# Substitutions in a Minibinder Against a Fido Domain-Containing Protein

The binder covers a largely helical surface of a Fido domain-containing protein from Agaricomycetes, where nonpolar side chains lie among threonines and arginines. The 72-residue minibinder meets this surface with three helices and a loop.

Target sequence: MSSAAPRLARLFTPTYARMINAQIVHPAVSQLVKRNELQSALARPLHVAMYEPHKPASYLAASLSYGMIKGHPFLDGNKRTAFFLANEYLRAQGKPGLADSGEVHKDLTAVADRYIRVASGEIDVDGLEEGPRR

Starting binder: MKKYSKEELEKAYNKLLIADFIFKALGLEEKEDRAFNLVFKIMHELGEDPISKESIKKLEKAKREAEKLLNS

Structure prediction before any mutation:
Amino acid sequence: MSSAAPRLARLFTPTYARMINAQIVHPAVSQLVKRNELQSALARPLHVAMYEPHKPASYLAASLSYGMIKGHPFLDGNKRTAFFLANEYLRAQGKPGLADSGEVHKDLTAVADRYIRVASGEIDVDGLEEGPRR
Amino acid sequence: MKKYSKEELEKAYNKLLIADFIFKALGLEEKEDRAFNLVFKIMHELGEDPISKESIKKLEKAKREAEKLLNS
């Protein structure tokens, strides 16, 4: 059940992702170095919802984060930006975040490692989803 | 504090947010970067949380306004 994906695509804009990255890297200046990769990453949940409608909300959030990590659209802070986006994507669908409620950064190291493995091909996106569930 | 109130500065950066979406849609990358950086600086100076749920709603609203202007 991923019927929220079109509406969330309107909320999870490139500017929102840039705001997140800017906050994460502050006081360094956020630099969006691959605009097309950011757009591609943000489009992934809707694409998954269209072609694999059985995938759960967590898979959609993982796919968004995977696109951010693999695409590397920012100069710095891509992993942290990816996890913040995925966490908020889950919460916007009424689901718990990837980490403990309200504390996006606390458990992200282990989750980040799983996302990097998906990007390298060591595990698939299904394996990424299994990480946040408990 | 400057001559402008917090509310006046918020109105100004909301207009800059609309411009950011317009510049992005038109492929005007340097202008988009300048608009974005200024919005972020203003929000940061005002002590606002640019990544709050309230801010994401402001971004969605600004995107809708930009789309209206581009399609009119």
């Amino acid at each position: 059940m991923s019927s929220a994906a079109p509406r969330l695509a309107r909320l999870f804009t490139p500017t929102y992702a840039r705001m997140i990255n800017a906050q994460i890297v502050h006081p360094a200046v956020s630099q969006l170095v691959k605009r097309n990769e950011l757009q591609s990453a943000l489009a992934r949940p809707l694409h998954v919802a269209m072609y694999e409608p059985h995938k759960p909300a967590s898979y959609l959030a993982a796919s968004l984060s995977y696109g951010m990590i693999k695409g590397h659209p920012f100069l710095d802070g891509n992993k942290r930006t990816a996890f913040f986006l995925a966490n908020e994507y889950l919460r916007a669908q009424g689901k718990p975040g990837l980490a403990d409620s309200g504390e996006v950064h606390k458990d992200l190291t282990a989750v980040a490692d799983r996302y990097i493995r998906v990007a390298s091909g060591e595990i698939d996106v299904d394996g990424l989803e299994e990480g946040p569930r408990r | 504090m400057k001559k402008y109130s917090k509310e006046e500065l918020e109105k100004a950066y909301n207009k800059l947010l609309i411009a950011d979406f317009i510049f992005k849609a038109l492929g005007l990358e340097e202008k988009e970067d300048r608009a974005f950086n200024l919005v972020f600086k203003i929000m940061h100076e005002l002590g606002e949380d640019p990544i709050s749920k309230e801010s994401i709603k402001k971004l969605e609203k600004a995107k809708r306004e930009a789309e209206k202007l581009l399609n009119s």

All structures and effects on binding are computational judgements of a predicted interface, not measurements. Each mutant is built on and compared with the incumbent, the best design so far, which at first is the starting binder. Substitutions always belong to the binder, and target residues are identified as such.

## 1. Phe36Ala + Lys63Ile

The predicted change in binding for Phe36Ala + Lys63Ile is a large decrease. In the incumbent, Phe36 of helix 2 lies against target Thr15, Arg18, Met19 and Ala22, whereas Lys63 of helix 3 only grazes the surface. The mutant cannot be placed reliably. Losing the ring is a plausible cause, although the substitutions are not separated.

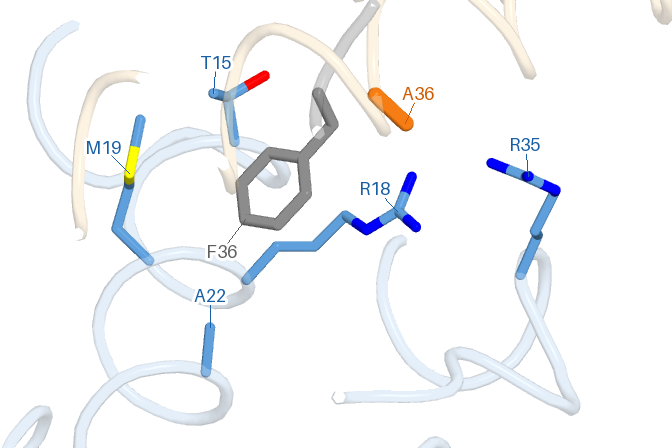
Phe36Ala laid onto the incumbent's pose, with the old side chain gray, the new one orange and target Thr15, Arg18, Met19 and Ala22 blue. Only one of the repeated predictions is pictured each time, with dashes for its possible hydrogen bonds; the text follows the consensus of the predictions, so the two can differ.

## 2. Val39Gln + Ile51Leu

In the presence of Val39Gln + Ile51Leu, predicted binding appears greatly diminished. Val39 of helix 2 brushes target Met19, and the loop residue Ile51 nestles against target Met19, Ile20 and Phe84. Added polarity or altered branching could disturb this nonpolar patch, but no dependable complex emerges to distinguish them.

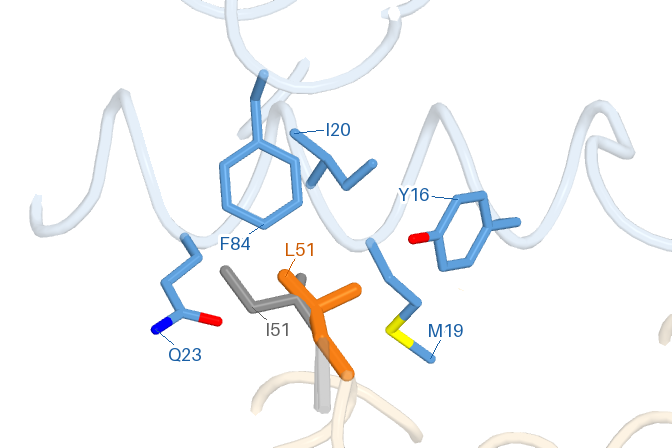
Ile51Leu beside target Tyr16, Met19, Ile20 and Phe84.

## 3. Leu17Gln + Asp33Phe

The Leu17Gln + Asp33Phe mutant is predicted to lose much of its affinity. Leu17 of helix 1 makes only glancing contact, while Asp33 of helix 2 forms salt bridges with target Arg18 and Arg35. Phenylalanine cannot pair with these charges, which may contribute, although the mutant's placement is uncertain.

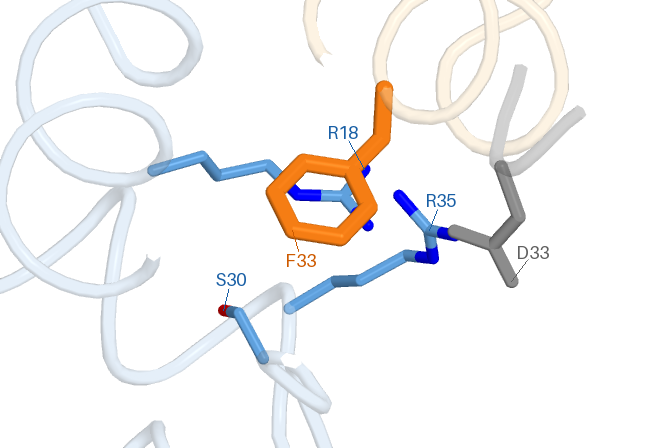
Asp33Phe laid onto the incumbent's pose, near target Arg18 and Arg35.

## 4. Leu59Ala

Computed binding strength for Leu59Ala is far lower than for the incumbent. Leu59 of helix 3 rests against target Thr15, Tyr16 and Met19, and no convincing arrangement is found without it. Alanine is probably too short to fill that space.

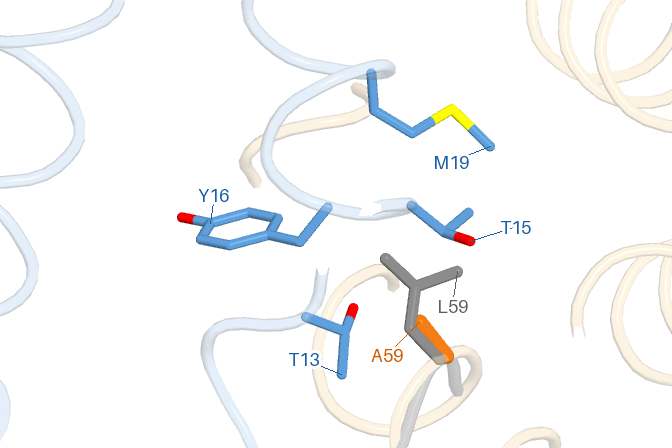
Leu59Ala laid onto the incumbent's pose, near target Thr15, Tyr16 and Met19.

## 5. Phe36Tyr + Ile56Glu

With Phe36Tyr + Ile56Glu swapped in, the binder is predicted to end up much weaker. Tyrosine adds a hydroxyl to the central ring, and glutamate puts a charge where Ile56 of helix 3 meets target Leu11, Phe12 and Tyr16. Burying either group could be costly, but the new contacts remain undetermined.

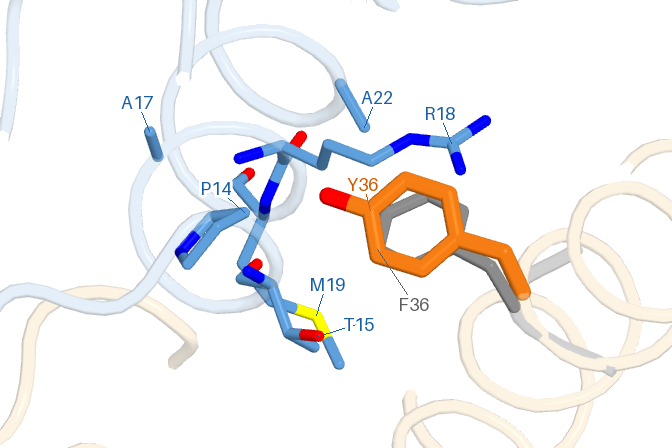
Phe36Tyr laid onto the incumbent's pose, near target Thr15, Arg18 and Met19.

## 6. His44Thr

The predicted effect of His44Thr is a decrease in binding. His44 of helix 2 leans on target His26. The mutant has no well-defined position on the target, but the shorter threonine presumably fails to reach that ring.

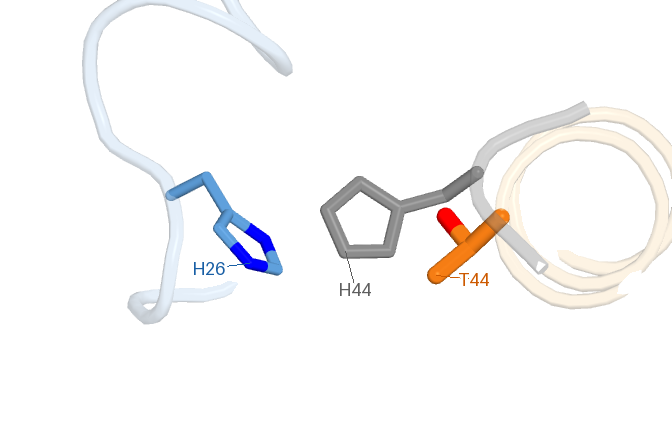
His44Thr beside target His26.

## 7. Met43Ala

With Met43Ala present, modelled binding appears diminished. Met43 of helix 2 helps cover target Met19, a task suited to a long, flexible, nonpolar side chain. Alanine probably leaves a gap, though the mutant's geometry is too uncertain to show one.

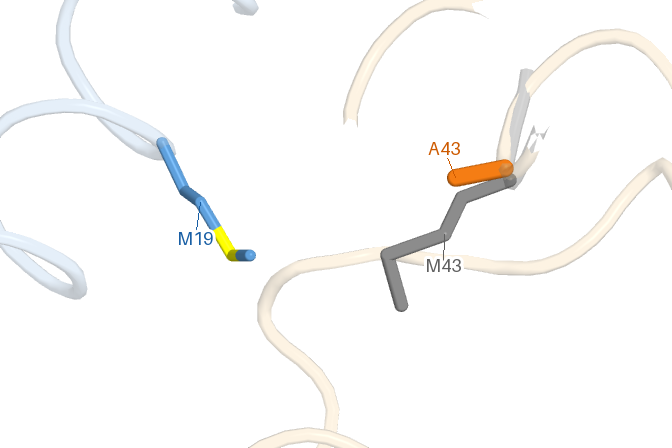
Met43Ala beside target Met19.

## 8. Phe40Leu + Ile56Leu

The Phe40Leu + Ile56Leu mutant suffers a large loss of predicted affinity. Phe40 of helix 2 covers target Ala22 and Gln23, while Ile56 occupies the patch around target Leu11. Both replacements remain hydrophobic, suggesting that shape matters, but without a trustworthy complex or separate mutants neither can be blamed.

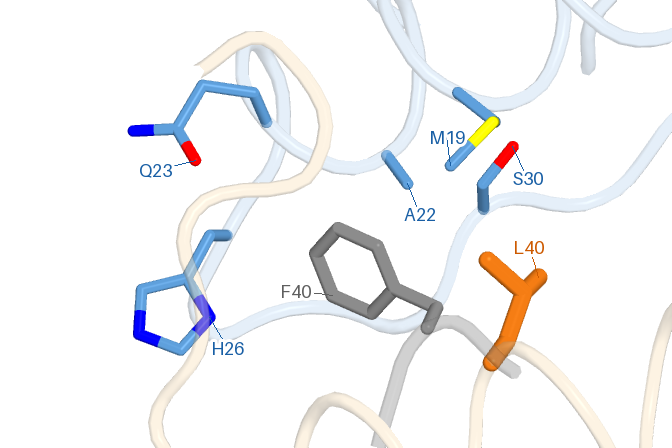
Phe40Leu beside target Ala22, Gln23 and His26.

## 9. Phe21Arg + Phe36Ile

Predicted binding strength for Phe21Arg + Phe36Ile falls far below the incumbent's. Phe21 of helix 1 lies over target Thr13 and Thr15, with Phe36 also touching that Thr15. The mutant removes both rings, adds a positive charge and yields no reliable placement, leaving the cause open. The starting binder remains the incumbent.

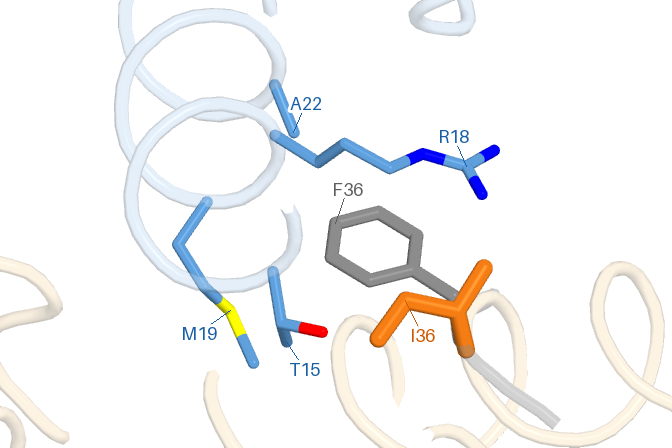
Phe36Ile laid onto the incumbent's pose, near target Thr15, Arg18, Met19 and Ala22.

## 10. Phe21Trp

Swapping in Phe21Trp gives a much stronger predicted binder. Tryptophan touches target Thr13 and Thr15 just as phenylalanine does. Elsewhere, binder Ile51 gains contact with target Tyr16, and binder Arg64 no longer sits near the like charge of target Arg10. The larger ring may seat the binder more favorably, although its own contacts do not explain so large a gain. This mutant becomes the incumbent.

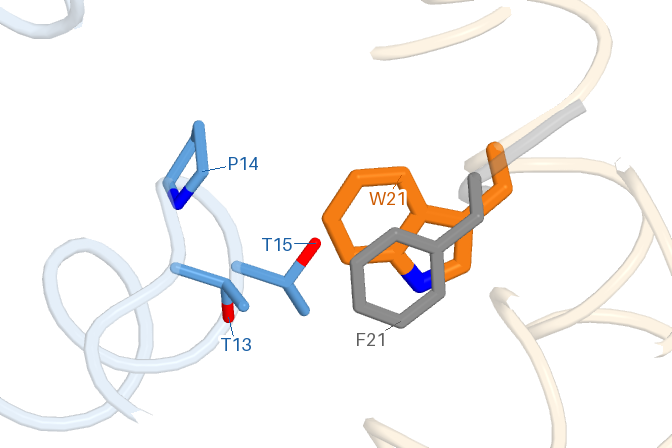
Phe21Trp beside target Thr13, Pro14 and Thr15.

## 11. Lys24Gln + Phe40Val

The computed change in binding for Lys24Gln + Phe40Val is an increase. In helix 1, Gln24 preserves lysine's contact with target Pro14 and hydrogen bond to target Thr15. Val40 keeps target Ala22 but gives up target Gln23 and His26. Binder His44 gains a hydrogen bond to that Gln23, binder Ile51 exchanges target Met19 for Glu88, and binder Phe36 leaves target Thr15 and Ala22.

Less positive charge against an arginine-bearing surface may help, as may less bulk at position 40. Both substitutions are carried forward.

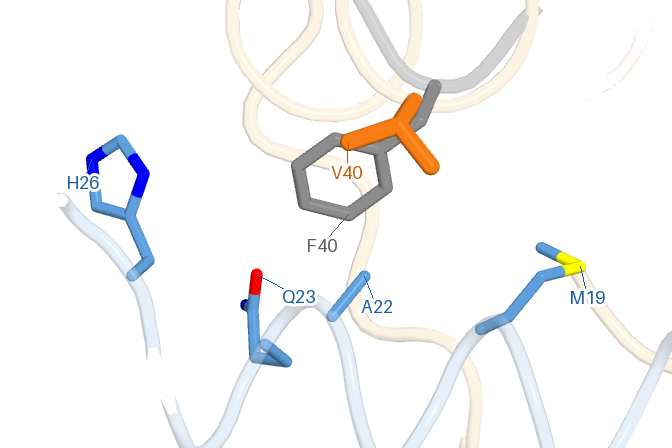
Phe40Val beside target Met19, Ala22, Gln23 and His26.

## 12. Phe36Glu

In the presence of Phe36Glu, predicted binding is diminished. The incumbent's ring contacts target Arg18 and Met19. Glutamate loses the methionine but hydrogen-bonds to target Thr15 and forms salt bridges with target Arg18 and Arg35. Meanwhile, binder Gln24 loses target Pro14 and Thr15, and binder Glu32 loses its bridge to target Arg18. The new interactions seem to displace existing ones, and may not repay the cost of stripping water from a carboxylate.

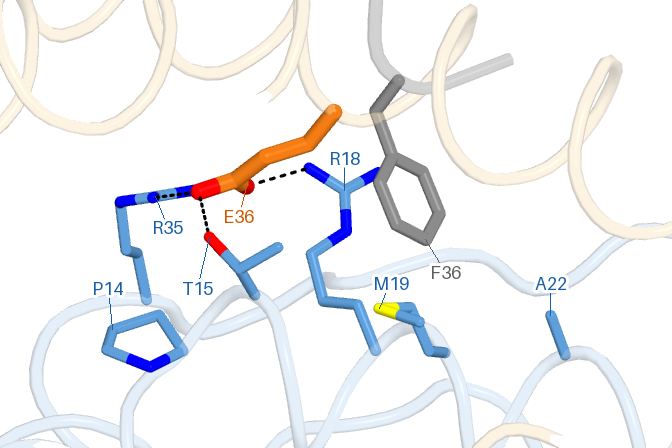
Phe36Glu beside target Thr15, Arg18, Met19 and Arg35.

## 13. Ile56Glu

The Ile56Glu mutant is expected to lose affinity. Glutamate still touches target Leu11, as isoleucine does, but binder Ile51 loses target Ile20. Tested alone here, the charge seems a poor match for a nonpolar neighbor even though contact persists.

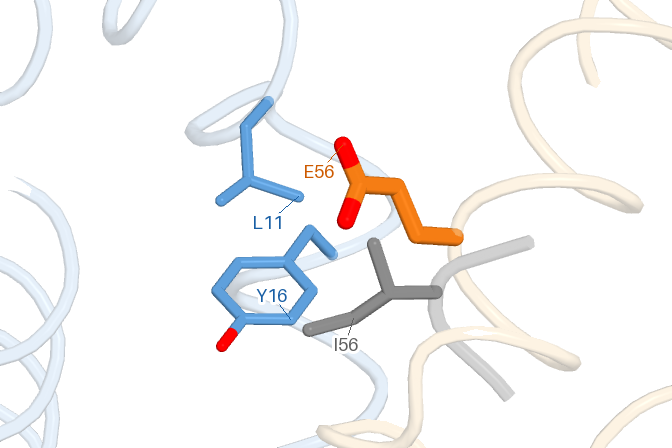
Ile56Glu beside target Leu11 and Tyr16.

## 14. Phe36Val

Modelled binding strength for Phe36Val is lower than for the incumbent. Valine retains target Arg18 but loses target Met19, which binder Val39 now touches. The short side chain probably supplies neither the ring's broad coverage nor a polar interaction in its place.

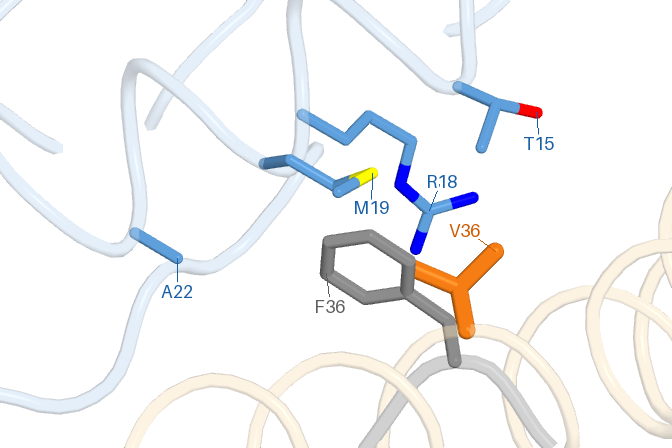
Phe36Val beside target Thr15, Arg18, Met19 and Ala22.

## 15. His44Thr + Pro50Leu

Swapping in His44Thr + Pro50Leu leaves a weaker predicted binder. Thr44 makes no lasting contact, forfeiting histidine's hold on target Gln23 and His26. In the loop, Pro50 lies against target Met19, Ile20 and Gln23, whereas Leu50 meets target Ala22 and Gln23, with a backbone hydrogen bond to the latter.

Binder Phe36 and Ile51 regain earlier contacts, but binder Val40, Met43 and Ile51 lose target Ala22, Met19 and Glu88, respectively. Since His44Thr alone is unfavorable in the starting binder, Pro50Leu need not be the cause.

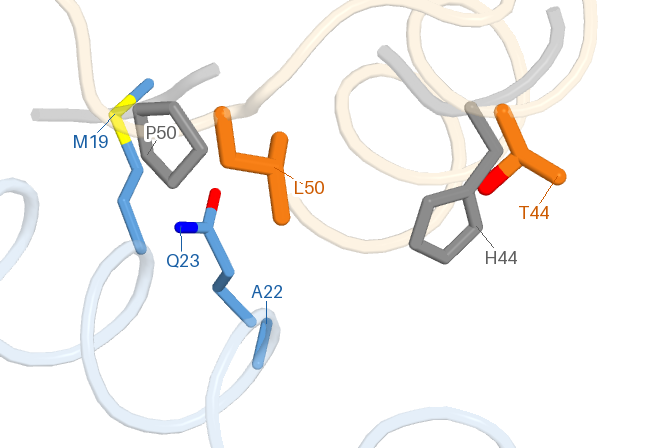
Pro50Leu + His44Thr, with the old binder laid onto the new pose, near target Met19, Ala22 and Gln23.

## 16. Trp21Leu + Phe36Gln

The predicted change in binding for Trp21Leu + Phe36Gln is an increase. Leu21 maintains tryptophan's contact with target Thr13. Gln36 stays against target Arg18, leaves target Met19 and hydrogen-bonds to the backbone of target Thr15. Binder Asp20, Val39 and Ile51 gain packing against target Thr15, Met19 and Phe84, respectively, while binder His44 loses its hydrogen bond to target Gln23.

A neutral amide may supply the polar interaction that valine lacks without glutamate's charge, although neither substitution is tested alone. Both are retained.

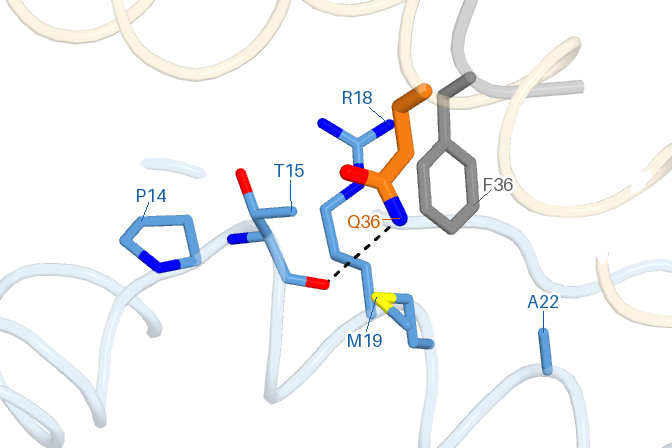
Phe36Gln beside target Thr15, Arg18, Met19 and Ala22.

## What the target wants from a binder

The best design is mutant 16, which carries Phe21Leu + Lys24Gln + Phe36Gln + Phe40Val relative to the starting binder and is predicted to bind far better, with a confidently modelled interface.

Final binder: MKKYSKEELEKAYNKLLIADLIFQALGLEEKEDRAQNLVVKIMHELGEDPISKESIKKLEKAKREAEKLLNS

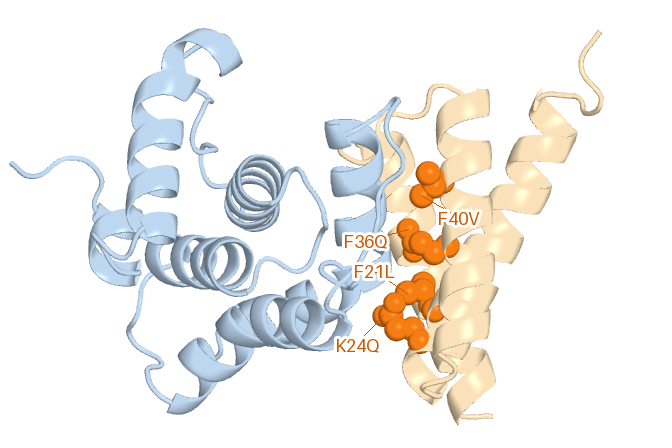
The final complex, with the target pale blue, the binder pale orange and side chains that differ from the start as orange spheres.

The predictions favor nonpolar coverage of target Met19, Ile20 and Phe84 by binder Val39, Met43, Pro50 and Ile51, and of target Leu11 and Tyr16 by binder Ile56 and Leu59. They also favor histidine at position 44, opposite target His26, and a sizeable hydrophobic residue at position 21, opposite target Thr13. In the combinations tried, valine suffices at position 40 and glutamine suits position 36.

Polar contacts complete the modelled interface. Binder Asp20 and Gln24 hydrogen-bond to target Thr15, while binder Glu29, Glu32, Asp33 and Glu67 offer negative charge to target Arg10, Arg18 and Arg35, although their individual contributions are untested. The predictions disfavor shortening binder Met43, His44 or Leu59, placing valine at position 36, and introducing glutamate at position 36 or 56.